# Mutations at the interface of a minibinder with Rpo11

The target is Rpo11, a subunit of archaeal DNA-directed RNA polymerase. The binding site is mostly helical, with adjoining strand and loop residues, and mixes hydrophobic side chains with charged ones. The binder has 70 residues and three helices.

Target sequence: MDIHIIEEKKNKIVFELKGEGHTLSNAVRKELSNDEHVKGAAYTIEHPLIEVPRFIVETDGAEPRKVLAAAAKRVAKDAEKIKSEAKELK

Starting binder sequence: SEDDSSPLSLTEIFRIAHDTFSEILRDMSSEELSEKLLNFLKENAGGPDAIFRRVLRDIFTERLEFIRSQ

Here is the predicted structure of the unmutated complex.
């Protein structure tokens, strides 16, 4: 899995999550949409044979990289917590 | 306590999330384990990680529907 920045402006970032599908992309989009500084977050996978989700994130003045890092950290932290809880179910 | 001052690279953060998520899906792959995790997530739906729990509930609901349709 690798991140590729397509475009980065003061209040906008466009990037791809190479090696991902809808599962992680949906979690990241939902976390971004819950950030009060994110005006909009969406992703698409346009080519059915080339499954690379492309995200567009627009902010209200917050730095796009910082907002993105915060959302990704929350997804990672939540995933680690659930992993620990799932281990106890076995 | 200095979480804002210790950034990981975006690639590393997303890789950790990807790998952890993949491990959950792999470890909870049987119908029995998938159902246990789904029930646990339903019983623990609230809190600061509610978004991630909802995403997993949806995934495991679809997985169980698929398994049971075979």
């Amino acid at each position: 899995m690798d991140i590729h920045i397509i475009e980065e402006k003061k209040n906008k970032i466009v990037f791809e999550l190479k090696g991902e599908g809808h599962t992680l992309s949906n979690a990241v989009r939902k976390e971004l949409s819950n950030d009060e500084h994110v005006k909009g977050a969406a992703y698409t996978i346009e080519h059915p044979l080339i499954e690379v989700p492309r995200f567009i994130v627009e902010t209200d003045g917050a730095e796009p990289r910082k907002v993105l890092a915060a959302a990704a950290k929350r997804v990672a932290k939540d995933a680690e917590k659930i992993k620990s809880e799932a281990k106890e179910l076995k | 306590s200095e979480d804002d001052s210790s950034p990981l690279s975006l690639t590393e953060i997303f890789r950790i999330a990807h790998d952890t998520f993949s491990e959950i899906l792999r470890d909870m792959s049987s119908e029995e384990l998938s159902e246990k995790l789904l029930n646990f997530l339903k019983e623990n739906a609230g809190g600061p990680d509610a978004i991630f729990r909802r995403v997993l509930r949806d995934i495991f609901t679809e997985r169980l529907e698929f398994i049971r349709s075979q």

All structures and outcomes here are computed predictions, and none has been tested experimentally. Each step mutates the best design so far and is compared with it. Target residues are identified as such; all others belong to the binder.

## The loop before helix 3 and the face of helix 1

Step 1 introduces D49N. Against the target, this variant is predicted to perform on par with the starting design. D49, in the loop before helix 3, lies against the like-charged target D78 and forms a salt bridge with target K81. Asparagine keeps the first contact but removes both the repulsion and the bridge, effects that may cancel. The mutation is not kept.

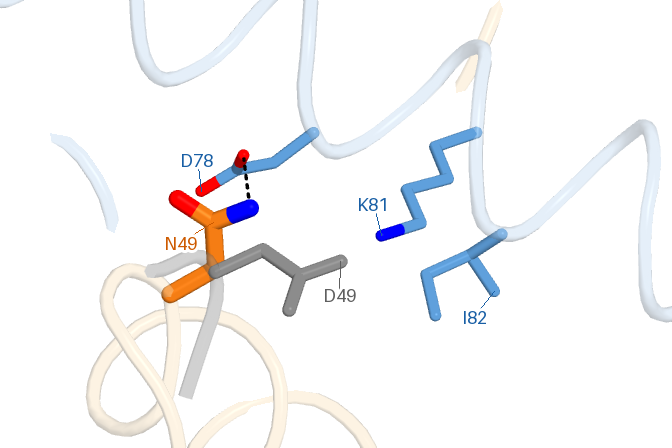
D49N beside target D78, K81 and I82, with the old side chain gray, the new one orange and target residues blue. These views use one predicted model apiece and draw its polar contacts as dashes; the description keeps to bonds found in a majority of the models.

Step 2 combines I13E/F14V/T20R. Once these are in the sequence, predicted affinity is far lower, and the variant cannot be placed reliably on the target. In the unmutated helix 1, I13 meets target A72 and K73, F14 nestles among target M1, I3, L17, V28, L68 and A72, and T20 touches target A79, E80 and K83. Adding charges while shrinking the aromatic anchor probably disrupts this face, although no single mutation can be blamed.

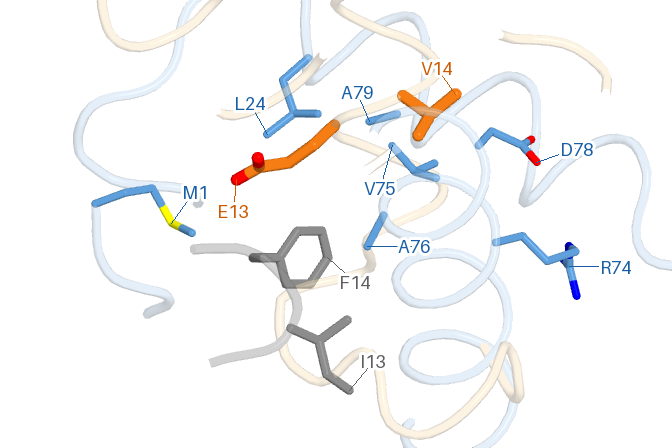
F14V and I13E, with the variant laid onto the earlier design's pose, near target M1, L24, V75, A76 and A79.

Step 3 makes D49G, which looks like an improvement in the prediction. Glycine gives up the bridge to target K81 and only grazes target D78. Since asparagine also removes the charge but brings no gain, the benefit may come from glycine's small size or backbone freedom. D49G is carried forward.

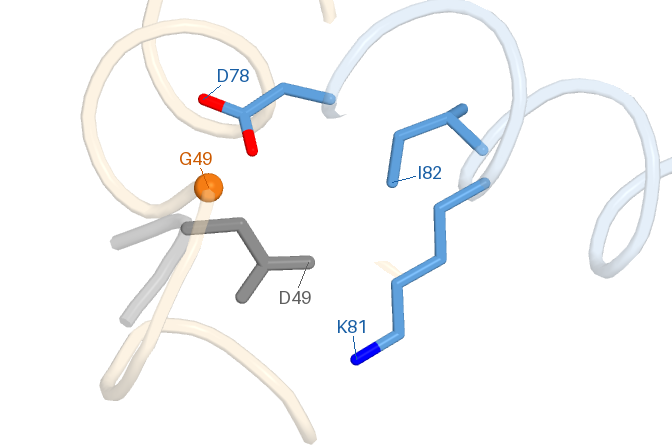
D49G beside target D78, K81 and I82.

## The N-terminus and the middle of helix 1

Step 4 tests S1E, and the variant is predicted to perform worse than the best design so far. Neither residue makes a lasting contact with the target from this terminal loop, so the contacts do not explain the loss. S1 stays.

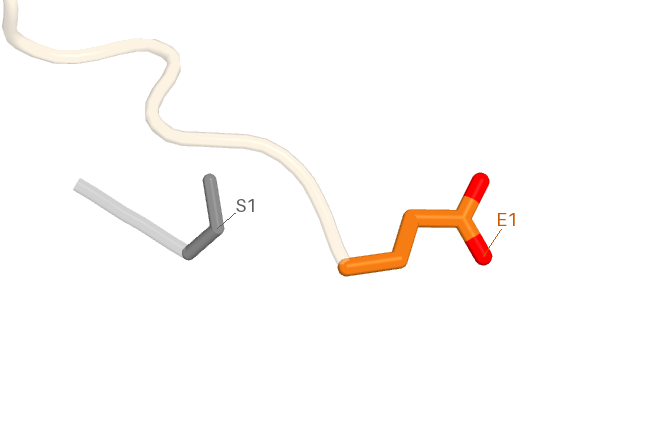
S1E, with the old binder laid onto the new pose and no target residue close enough to draw.

With T20I in the sequence at step 5, expected affinity is far lower. Isoleucine touches the same target residues as threonine: A79, E80 and K83. A larger side chain with no hydroxyl may fit poorly in this partly charged spot, and T20 is retained.

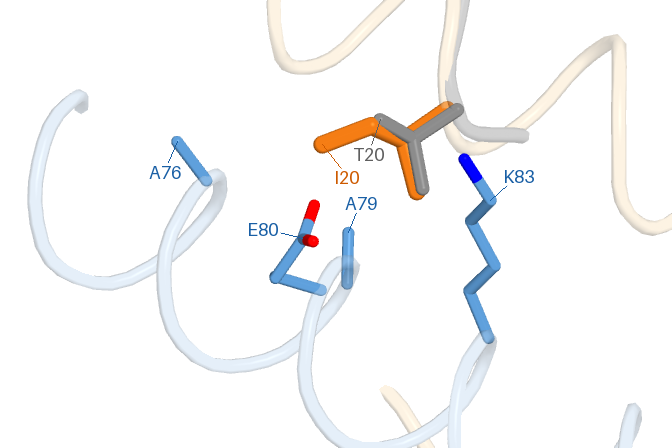
T20I among target A76, A79, E80 and K83.

## Helices 3 and 2

In step 6, the modelled I51S mutant looks about even with the best design so far. I51 on helix 3 rests against target K30 and E31, whereas serine reaches only the lysine. Hydrophobic contact with these charged residues seems to add little. The mutation is not adopted.

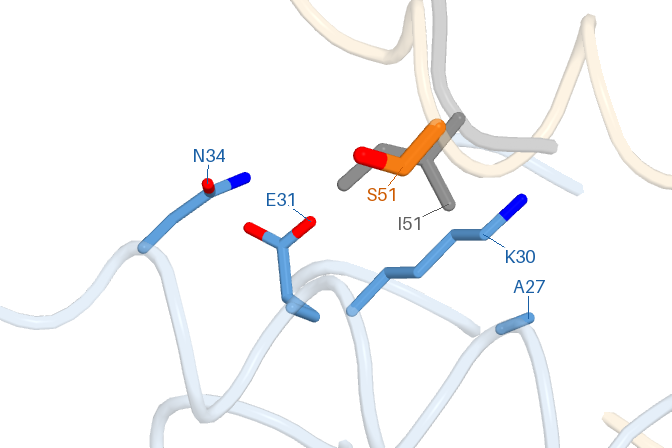
I51S near target A27, K30, E31 and N34.

Step 7 introduces F40N, with predicted performance on par with the best design so far. F40 on helix 2 covers target E85 and L89. Asparagine keeps only the leucine contact, which binder K36 now shares, so the ring appears dispensable. The best design is unchanged.

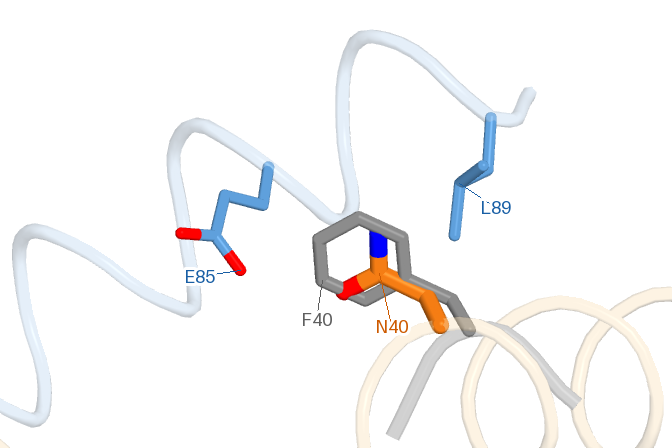
F40N beside target E85 and L89.

## Helix 1 near target L24

Step 8 combines E2I/A17I/K36L, and with these in place computed affinity is far lower. A17 on helix 1 fits against target L24 and A76; isoleucine also reaches target A72 and V75. The previously free position 2 settles onto target K73, A76 and K77, L36 leans on target L89, and the binder shifts its pose. Crowding at position 17 is a plausible cause, but it is not isolated. Added contacts do not guarantee a better design.

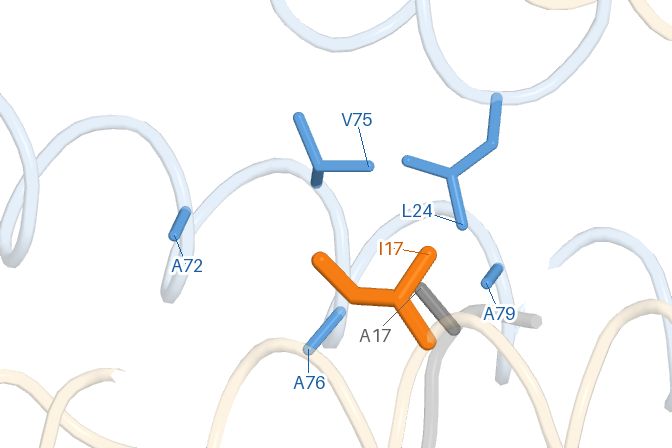
A17I among target L24, A72, V75, A76 and A79.

The H18Y mutant of step 9 looks like a setback in the prediction. H18 forms a hydrogen bond with target E20. Tyrosine lies against target M1, E20 and L24 without that bond, while F14 loses target M1 and A17 loses target L24. The larger ring may cost a specific polar interaction and disturb its neighbors, and H18 stays.

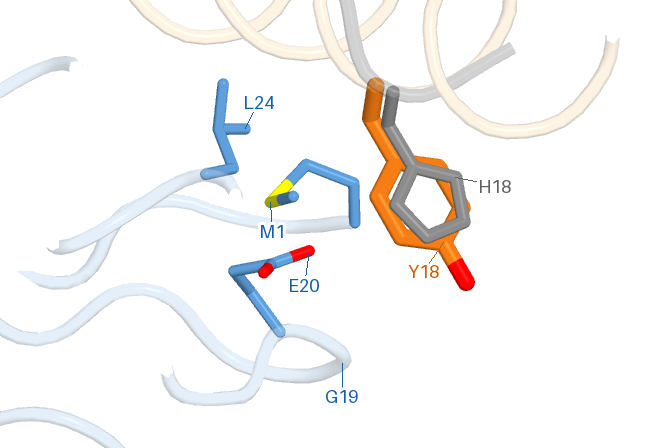
H18Y near target M1, G19, E20 and L24.

Step 10 makes F21I. Against the target, this variant is predicted to perform far better than the best design so far. Phenylalanine touches target T23, whereas isoleucine meets the more hydrophobic target L24. Elsewhere, I13 gains target A69, I24 gains target A79, and D27 forms a salt bridge with target K90, although S5 and P7 leave target R65 and A17 leaves target L24. The smaller, branched side chain may let helix 1 seat better along its length. F21I is carried forward.

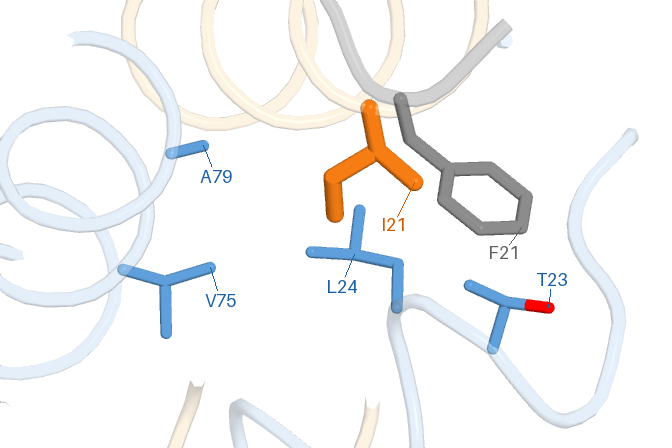
F21I near target T23, L24, V75 and A79.

## The N-terminal loop and helix 3

Once E2L/D4T/R53G is introduced in step 11, predicted affinity is far lower. Position 2 remains free of steady contacts, and T4 only brushes target K66. On helix 3, glycine nearly abolishes the contact R53 makes with target I82, and F52 loses target V75. Glycine may also destabilize the helix, though its share of the loss is unresolved.

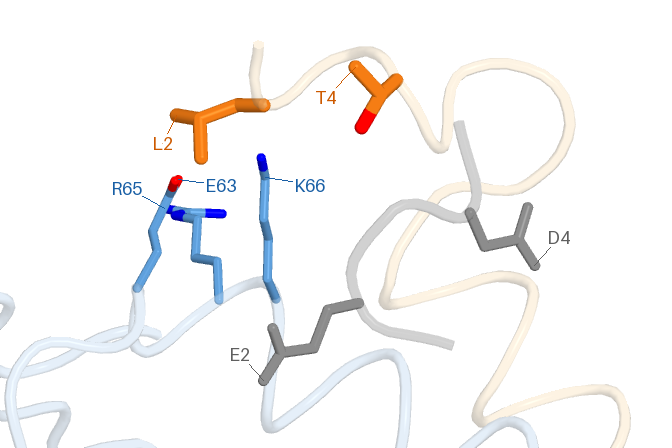
E2L and D4T, with the old binder laid onto the new pose, near target E63, R65 and K66.

Step 12 tests T20S/I51Q/I59Q, which looks like a large setback in the model. S20 keeps target A79 and E80 but loses target K83, and Q51 keeps target K30 but loses target E31 and N34. Q59 adds a hydrogen bond to the existing contact with target T23. That bond apparently cannot offset the reduced packing, but the mutations are not separated here.

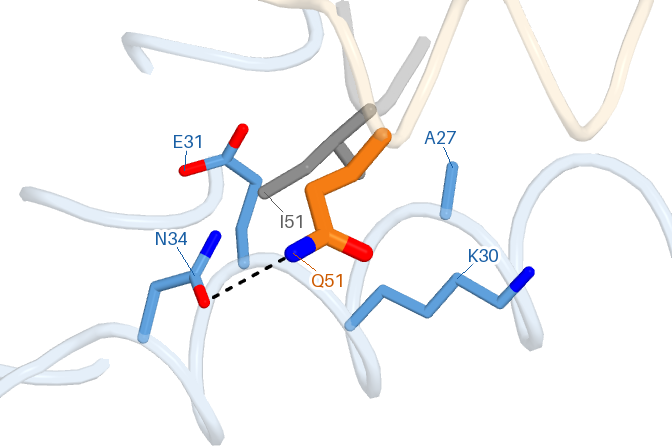
I51Q near target A27, K30, E31 and N34.

In step 13, the E2S variant is expected to perform on par with the best design so far. Neither side chain holds a steady contact with the target, consistent with an exposed loop position. E2 is retained.

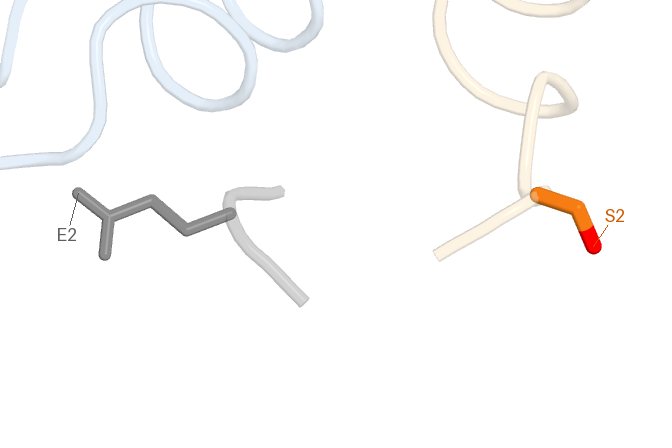
E2S, with the old binder laid onto the new pose and no target residue close enough to draw.

## Along the target's C-terminal helix

Step 14 combines L37M/F40N/F52L. With these in the sequence, predicted affinity is higher. M37 keeps target L89 and extends to target A86, while N40 keeps target L89 and releases target E85. L52 holds target D78, A79 and I82 but no longer reaches target V75. On helix 1, T20 gains a hydrogen bond to target E80.

Flexible methionine and compact leucine may fit more closely against this target helix. F40N alone is neutral in an earlier background, which hints at the other two mutations without singling out either. All three are carried forward.

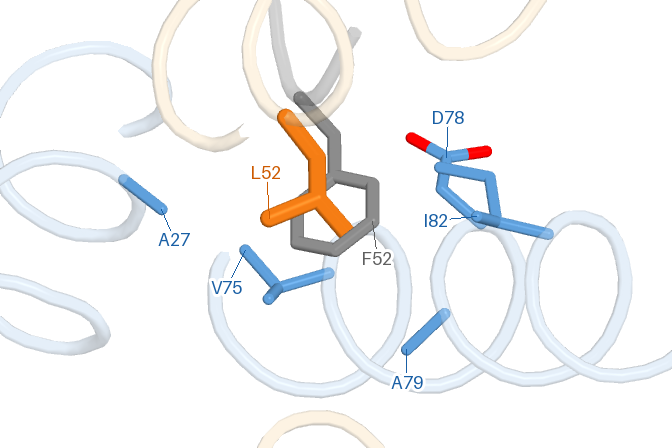
F52L among target A27, V75, D78, A79 and I82.

The R53I mutant of step 15 looks like a move backward in the prediction. Both side chains contact target I82, but only arginine forms a salt bridge with target E85. The position appears to benefit from a long side chain that supplies both packing and positive charge. R53 stays.

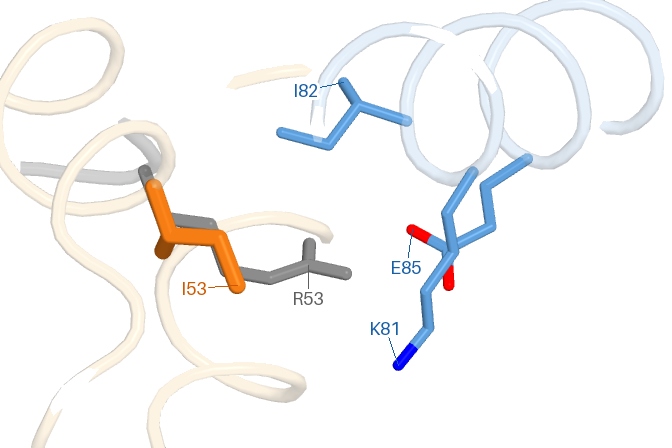
R53I beside target K81, I82 and E85.

Step 16 introduces N40K, and the variant is predicted to match the best design so far. Lysine keeps target L89 and adds target E85, to which N44 now forms a hydrogen bond, while M28 loses target L89. Position 40 seems tolerant of aromatic, polar and charged residues alike. N40 remains.

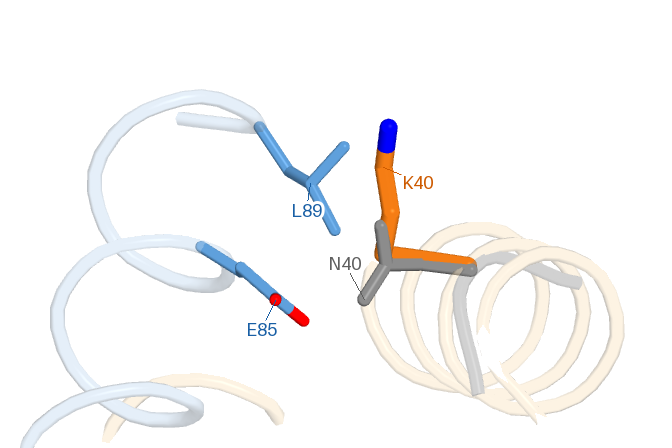
N40K beside target E85 and L89.

## The two ends of the target chain

With R15M/D27E/K36I in place at step 17, computed affinity is far lower. R15 on helix 1 forms a hydrogen bond with the backbone of target M1 and a salt bridge with target D2. Methionine still touches target M1 but can make neither polar interaction. E27, like D27, only skims target K90, and I36 adds target A86 to the contact with target L89. Losing the arginine is a likely cause, though it is not tested alone. The set is not kept.

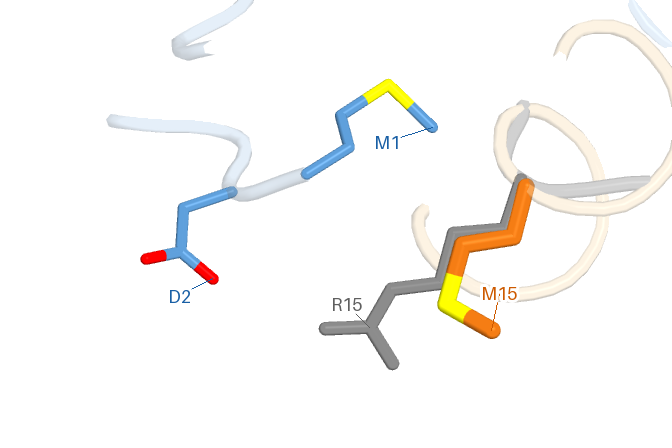
R15M beside target M1 and D2.

## The interface as a whole

The best design overall comes from step 14 and carries F21I/L37M/F40N/D49G/F52L. It is predicted to perform far better than the starting design, and its interface is modelled with confidence.

Final binder sequence: SEDDSSPLSLTEIFRIAHDTISEILRDMSSEELSEKMLNNLKENAGGPGAILRRVLRDIFTERLEFIRSQ

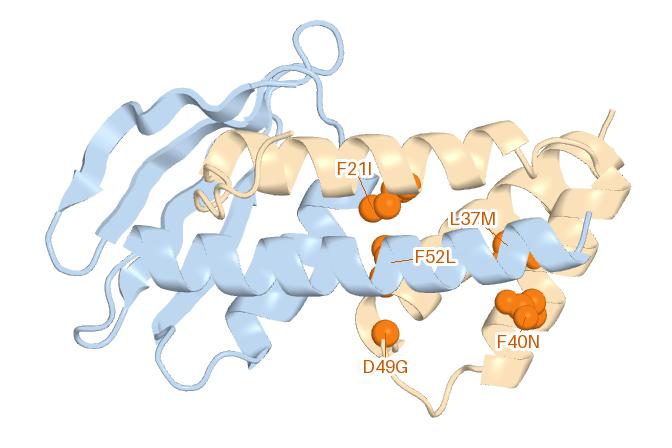
The final complex, with the target pale blue, the binder pale orange and side chains that differ from the start as orange spheres.

The predictions favor a closely fitted hydrophobic face on helix 1. L10, I13 and F14 cover the patch around target I3, V28, L68 and A72, followed by a small alanine at position 17. Isoleucine is strongly preferred to phenylalanine at 21, although its contact with target L24 is not a steady feature of the final complex. Specific polar partners border this face: R15 for target M1 and D2, H18 for target E20, T20 for target E80, and E23 for target K83.

Along target A79, I82, A86 and L89, the predictions favor nonpolar side chains, including M37 and L52 as introduced together with N40. They also favor glycine at 49 and an arginine at 53 that can reach target E85. Position 40 accepts varied chemistry, and 51 tolerates serine.

The predictions argue against isoleucine at 20 or 53, tyrosine at 18 and, for no evident reason, glutamate at 1. Combined mutations suggest, less certainly, avoiding new charges on the packed face of helix 1, a smaller residue at 14, more bulk at 17, glycine at 53 and the loss of R15.